Engineer: How does a binder grip an exposed strand, where backbone groups need hydrogen-bond partners amid greasy and charged side chains? Our target is heat shock protein HslJ from Sinobacterium.

Target sequence: MKKILLAALIASTAACSQLNGVTDMMSSDSLVGKWDISSINNEAVNEDSKAYIEFGKDGKVHGNSSCNNFTGGFDIAKMGLDFGPIAGTRKLCDNAANLQETKLLQALPKVSDYGIEDGGLVLKDAEGNTLVKAQRQ

Starting 89-residue minibinder: GYYIPVEVVVYYKDGSTLTIKLEVDLEDEEAPISVFDENGNPVTVKSAKVTFGVEEDDDGELEEYAIFELEIDYGKIEFPIYFNENNNQ

Here is the predicted structure of the unmutated complex.
Amino acid sequence: MKKILLAALIASTAACSQLNGVTDMMSSDSLVGKWDISSINNEAVNEDSKAYIEFGKDGKVHGNSSCNNFTGGFDIAKMGLDFGPIAGTRKLCDNAANLQETKLLQALPKVSDYGIEDGGLVLKDAEGNTLVKAQRQ
Amino acid sequence: GYYIPVEVVVYYKDGSTLTIKLEVDLEDEEAPISVFDENGNPVTVKSAKVTFGVEEDDDGELEEYAIFELEIDYGKIEFPIYFNENNNQ
């Protein structure tokens, strides 16, 4: 059974950038948008993963762990990034997806900083450890 | 009335979690939403609200959903639940 939870169309106001293949420096809204998650705690996501995280201009973050949808608030302050509590529904998927979900949803609330390097997003804890890596969709 | 149990896990910075269960009466939007912790104890929240809606899926079929808004110590939590009890489509 398919779920088109995010079918609500939001006209992206993110700049339509021309990629030159080396760097992807966006406007002041560089965090806003949808990012496909590639690793959690320096471990690659499952090969069939569709996990993503989307930052809205309204200060809300949402996404999917490849199993459950999740939501929360976020705030950019003092060149950092803070998430509020992350809430997710609790359906069960296969073991690999459940494990990935647990790792992701336990990691996100610990985020306190971010960086964008070579067109990729890196979410970090307060000690600078990498928690999540993602690529802009 | 007809009730659906909704289970949500909230993940906090310190690594703790709160599992909450909501009971929503699908026949009475004005019915209070009951909120419980993982042990079945009532949970005190600042506010709990449900708003019902309808949305087209990618096949063009209408799908009913509810938006749950809960306000707890760390702020508001908002999430949709899609109702699929008549899975004959």
């Amino acid at each position: 059974m398919k779920k088109i939870l995010l079918a609500a169309l939001i006209a992206s106001t993110a700049a339509c950038s021309q990629l030159n293949g080396v760097t992807d420096m966006m406007s002041s809204d560089s965090l806003v948008g949808k990012w496909d998650i590639s690793s959690i705690n320096n471990e690659a996501v499952n090969e069939d993963s569709k996990a993503y995280i989307e930052f809205g201009k309204d200060g809300k973050v949402h996404g999917n762990s490849s199993c459950n949808n999740f939501t929360g608030g976020f705030d950019i302050a003092k060149m950092g990034l803070d998430f509020g509590p992350i809430a997710g529904t609790r359906k069960l998927c296969d073991n690999a997806a459940n494990l990935q979900e647990t790792k992701l949803l336990q990691a996100l609330p610990k985020v306190s900083d971010y960086g964008i390097e070579d067109g990729g997003l890196v979410l970090k804890d307060a000690e600078g450890n990498t928690l999540v890596k993602a690529q802009r969709q | 009335g007809y009730y659906i149990p909704v289970e949500v896990v909230v993940y906090y910075k310190d690594g703790s979690t709160l599992t909450i269960k909501l009971e929503v009466d699908l026949e009475d939007e004005e019915a209070p939403i009951s909120v419980f912790d993982e042990n079945g104890n009532p949970v005190t929240v600042k506010s709990a609200k449900v708003t019902f809606g309808v949305e087209e899926d990618d096949d063009g079929e209408l799908e009913e959903y509810a938006i749950f808004e809960l306000e707890i110590d760390y702020g508001k939590i908002e999430f949709p639940i899609y109702f699929n009890e008549n899975n004959n489509q």

Analyst: The starting design lays its first strand alongside target I86 to R90. Every structure and binding effect here, however plausible, is computed rather than measured. Each mutant carries swaps in the binder and is compared with its parent, the incumbent, meaning the best design so far.

Engineer: Is I81Q a gain-of-affinity swap?

Analyst: No, predicted affinity falls sharply. I81, on the sixth strand, rests against target T89, whereas the glutamine mutant finds no reliable placement. That spot probably needs a nonpolar side chain.

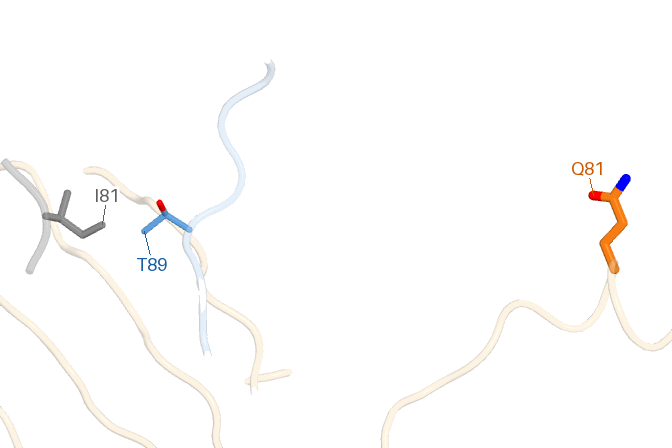
I81Q overlaid on the earlier pose near target T89, with the old side chain gray, the new orange and the target blue. In every panel, a dashed line is a polar contact in that particular model; the discussion ignores those that don't recur across predictions.

Engineer: Could E55D cost the binder some grip?

Analyst: No, the modelled grip stays about the same. The pose moves, but neither acid makes lasting contact from the fourth strand.

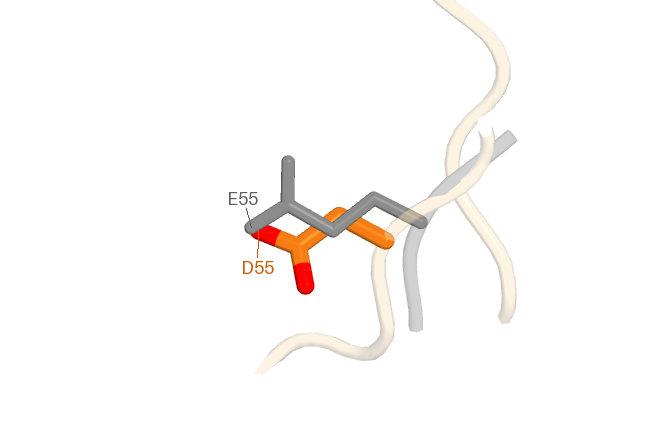
E55D, with the old binder overlaid on the new pose and no target residue nearby.

Engineer: Is binding diminished in the E7I mutant?

Analyst: No, it is predicted to be essentially undiminished. This first-strand position trades its salt bridge to target R90 for a backbone hydrogen bond and still lies against that arginine. Binder Y11 loses its packing against target I86 as the pose shifts, so the changes may cancel.

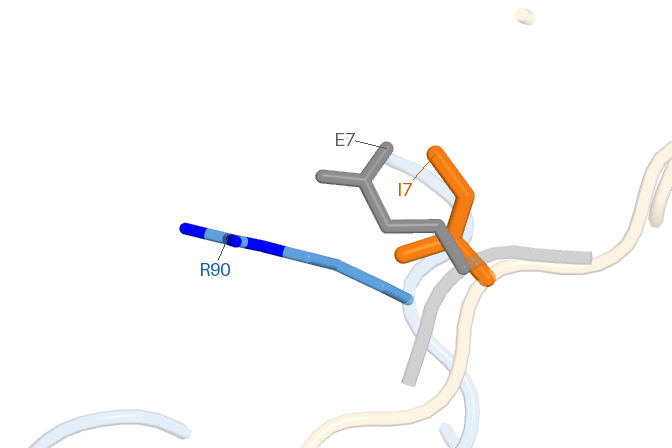
E7I beside target R90.

Engineer: Does K13L/P80V gain affinity?

Analyst: No, it reduces predicted affinity. Loop residue K13 forms a salt bridge with target D82 and both touches target P109 and hydrogen-bonds to its backbone; leucine merely leans on target K110. V80 grazes target T71, while binder E78 loses its backbone hydrogen bond there. Losing lysine's polar bonds is a plausible cause, though neither swap is isolated.

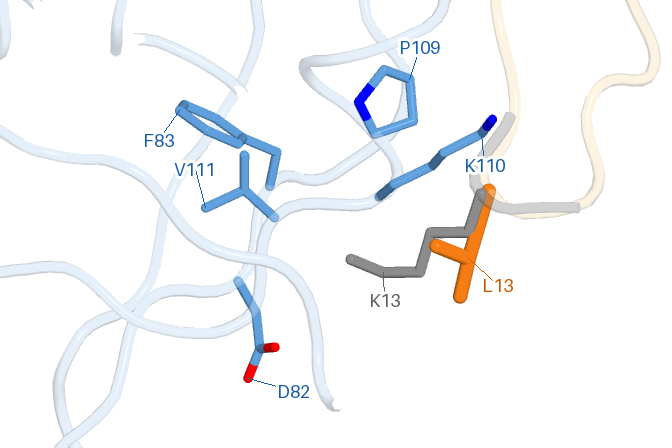
K13L among target D82, F83, P109, K110 and V111.

Engineer: Could E29K/P80S loosen the grip?

Analyst: No, the computed grip tightens, and this becomes the incumbent. Loop position 29 has no stable contact either way, while S80 brushes target T89 where proline had no steady partner. In the shifted pose, binder F79 gains a backbone hydrogen bond to target T71 and packing against target A87. That may help, but neither swap can take sole credit.

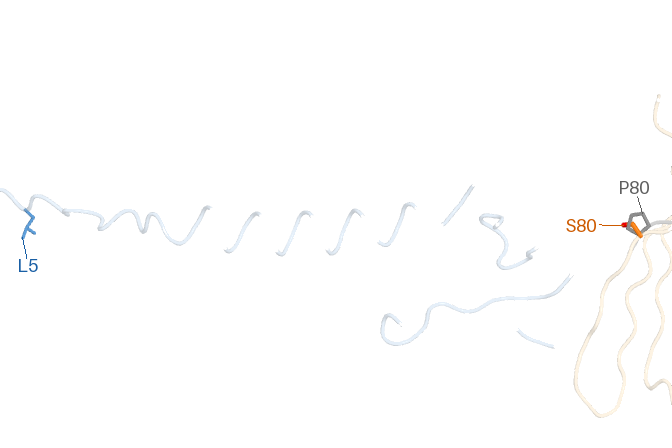
P80S with target L5.

Engineer: Is binding diminished when D25S is added?

Analyst: No, predicted binding is enhanced, so D25S joins the incumbent. Neither residue at this loop position engages the target. The pose moves, shedding both new F79 contacts and the E78 backbone bond to target T71, so the contacts don't explain the gain.

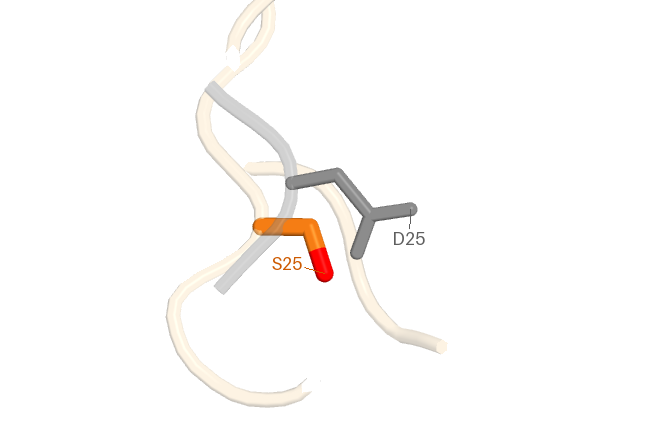
D25S, with the old binder overlaid on the new pose and no target residue nearby.

Engineer: Is Y82R an affinity-raising swap?

Analyst: No, expected affinity is about unchanged. Y82, on the sixth strand, pairs its backbone with target L5 and lies against target A7; arginine only skims target I4 and L5. These contacts near the target's N-terminus seem to count for little.

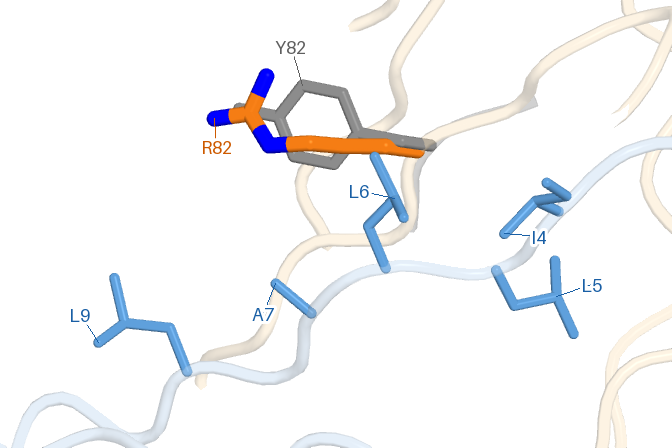
Y82R near target I4, L5, L6, A7 and L9.

Engineer: Could Y12F cost some grip?

Analyst: Yes, the modelled grip loosens. Both rings sit against target P85 from the first strand. The pose shifts, bringing binder V8 onto target L6 and binder Y82 onto target L5. Tyrosine's hydroxyl appears to matter, though no contact shows why.

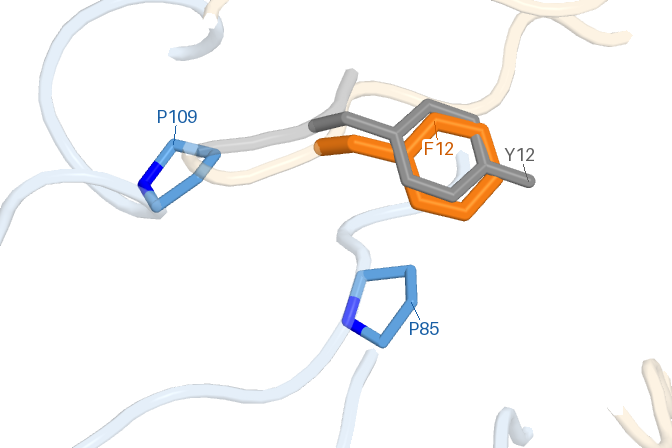
Y12F beside target P85 and P109.

Engineer: Is binding diminished in Y12W/Y82I?

Analyst: Yes, the prediction is weaker binding. W12 still meets target P85. I82 keeps the backbone bond to target L5 and packs there instead of against target A7, while binder E78 gains a backbone bond to target L9. Given Y12F, losing tyrosine 12 is the likelier cause, but the pair leaves that open.

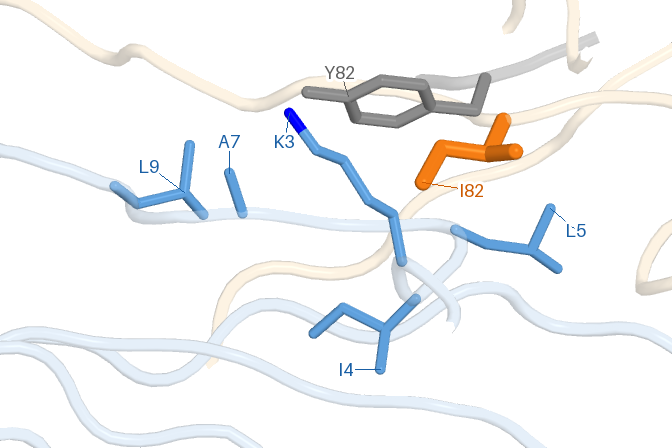
Y82I near target K3, I4, L5, A7 and L9.

Engineer: Does D59E improve affinity?

Analyst: No, computed affinity hardly changes. The longer side chain keeps its charge, and this loop position still has no regular target partner.

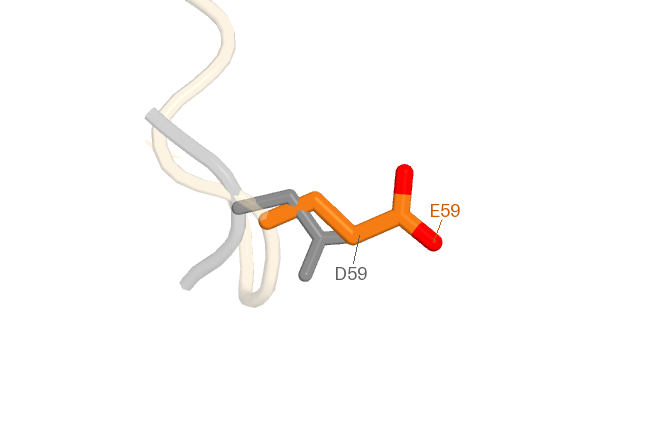
D59E, with the old binder overlaid on the new pose and no target residue nearby.

Engineer: Could E7S/N86Y weaken the hold?

Analyst: No, the predicted hold stays much as before, in a shifted pose. The incumbent's E7 meets target R90 through packing, a salt bridge and a backbone bond, and serine keeps only the last. Loop position 86 loses a glancing touch on target K3. As with E7I, the salt bridge looks dispensable.

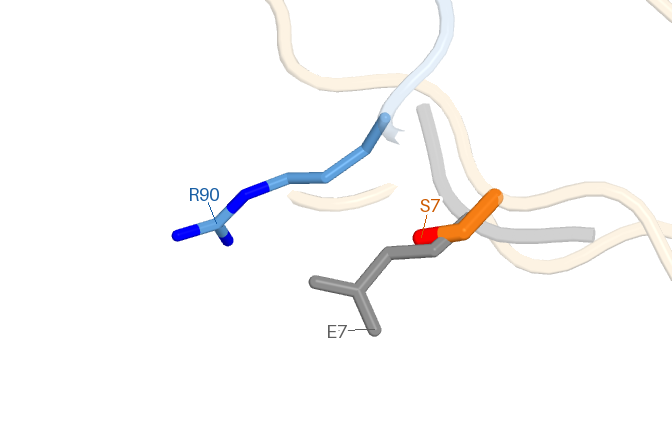
E7S beside target R90.

Engineer: Is binding diminished in Y11R/Y82E?

Analyst: Yes, predicted binding drops. Y11 nestles against target I86, L105 and Q106; arginine keeps the backbone bond to I86 but packs only against L105. E82 loses touch with the target. Binder K13 moves its packing from target P109 to target D82, and binder V10 meets target A87. I suspect the lost ring at 11, although two swaps are involved.

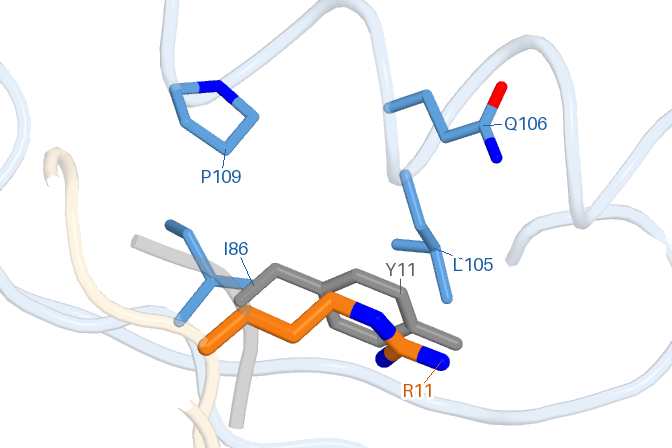
Y11R among target I86, L105, Q106 and P109.

Engineer: Is E64Y a gain-of-affinity swap?

Analyst: No, modelled affinity is roughly level. E64, on the fifth strand, scarcely reaches target K2, and tyrosine finds no lasting partner in the shifted pose.

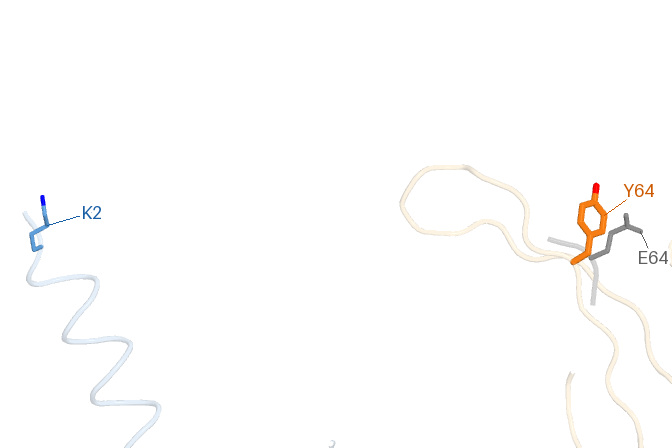
E64Y near target K2.

Engineer: Could Y11S cost the binder some grip?

Analyst: Yes, the expected grip loosens. Serine retains the backbone bond to target I86 but loses all the ring's packing, and binder K13 no longer rests on target P109. The pose shifts, with binder V8 meeting target T89 and binder V10 meeting target A87. Backbone pairing apparently cannot make up for the surface a large ring covers.

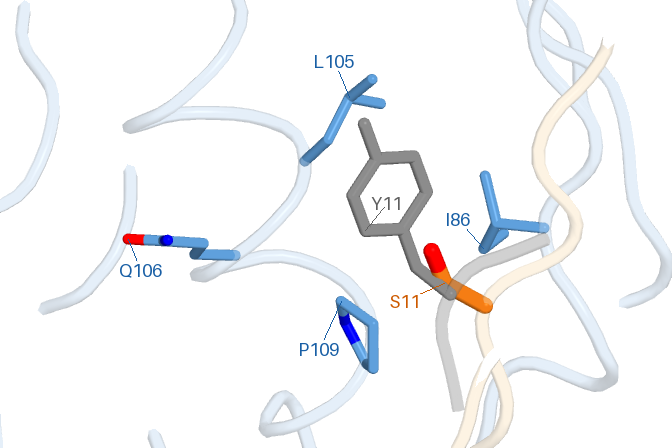
Y11S among target I86, L105, Q106 and P109.

Engineer: Is binding diminished by S80P, which restores the original residue?

Analyst: No, predicted binding is greatly enhanced, making this the incumbent. Serine only grazes target A7; in the new pose, proline settles against target T71 and binder F79 regains target A87. Proline's rigid, nonpolar ring may seat the sixth strand better in this background. The earlier E29K/P80S gain may therefore have come despite the serine.

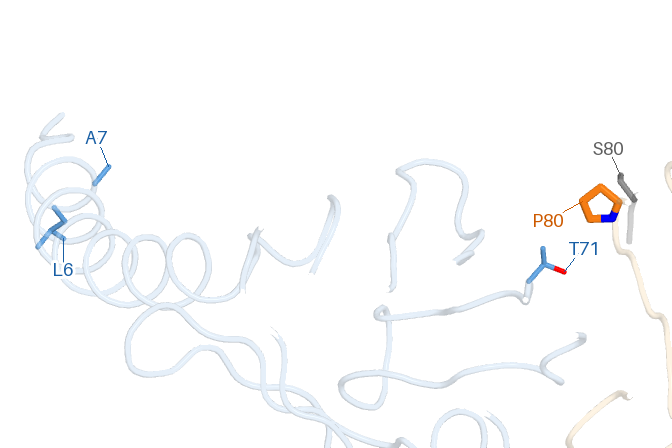
S80P with target L6, A7 and T71.

Engineer: Does V9W/Y11Q raise affinity?

Analyst: No, computed affinity falls steeply, and no dependable pose emerges. In the incumbent, V9 pairs with the backbone of target G88 and touches target R90, while Y11 pairs with target I86 and covers target L105 and Q106. Tryptophan may crowd the paired strands as glutamine gives up the ring, but their effects cannot be separated.

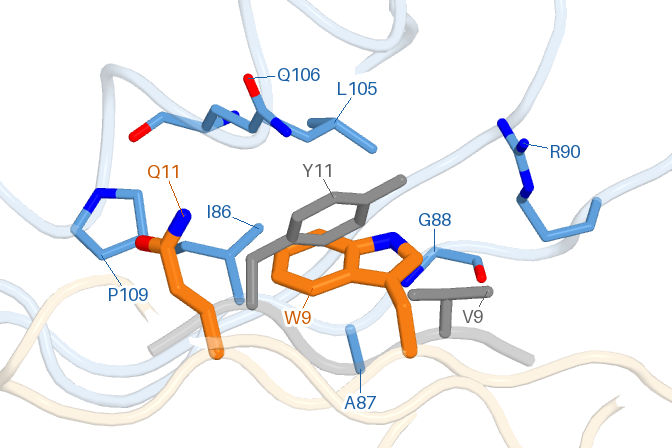
V9W/Y11Q overlaid on the earlier pose, with target I86, A87, G88, R90, L105, Q106 and P109.

Engineer: Which design comes out best?

Analyst: The D25S/E29K mutant, with P80 restored, has a confidently modelled interface and is predicted to bind far better than the start. Neither loop swap makes steady target contact, so any benefit from them is presumably indirect.

Final sequence: GYYIPVEVVVYYKDGSTLTIKLEVSLEDKEAPISVFDENGNPVTVKSAKVTFGVEEDDDGELEEYAIFELEIDYGKIEFPIYFNENNNQ

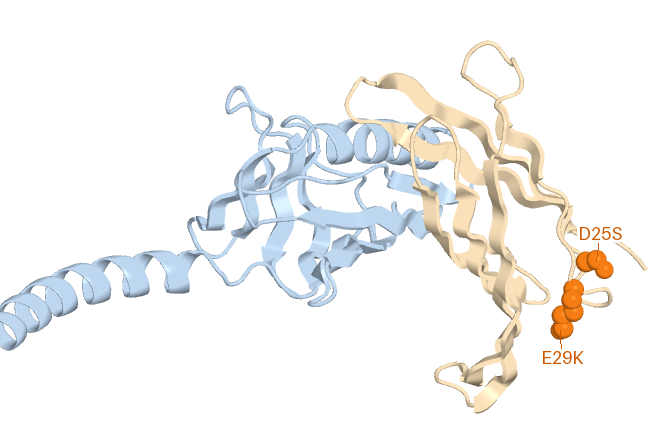
The final complex, with the target pale blue, the binder pale orange and the D25S and E29K side chains as orange spheres.

Engineer: What does this target want from a binder?

Analyst: The predictions favor a first strand whose positions 7, 9 and 11 pair backbones with target R90, G88 and I86. They favor tyrosine at 11 against the helix bearing target L105 and Q106, tyrosine at 12 over target P85, and probably compact valine at 9 and lysine at 13, reaching target D82 and the backbone of target P109 and V111. Position 7 tolerates isoleucine or serine.

On the sixth strand, they favor nonpolar packing, with F79 against target A87, P80 against target T71 and isoleucine kept at 81, although it makes no steady contact in the final model. Binder E78 also forms a salt bridge with target K60, and binder N87 and Q89 hydrogen-bond to target K91, but no swap tests these or F79.

The predictions argue against replacing either first-strand tyrosine, putting polar residues at 80 or 81 and, less certainly, enlarging 9 or removing the charge at 13.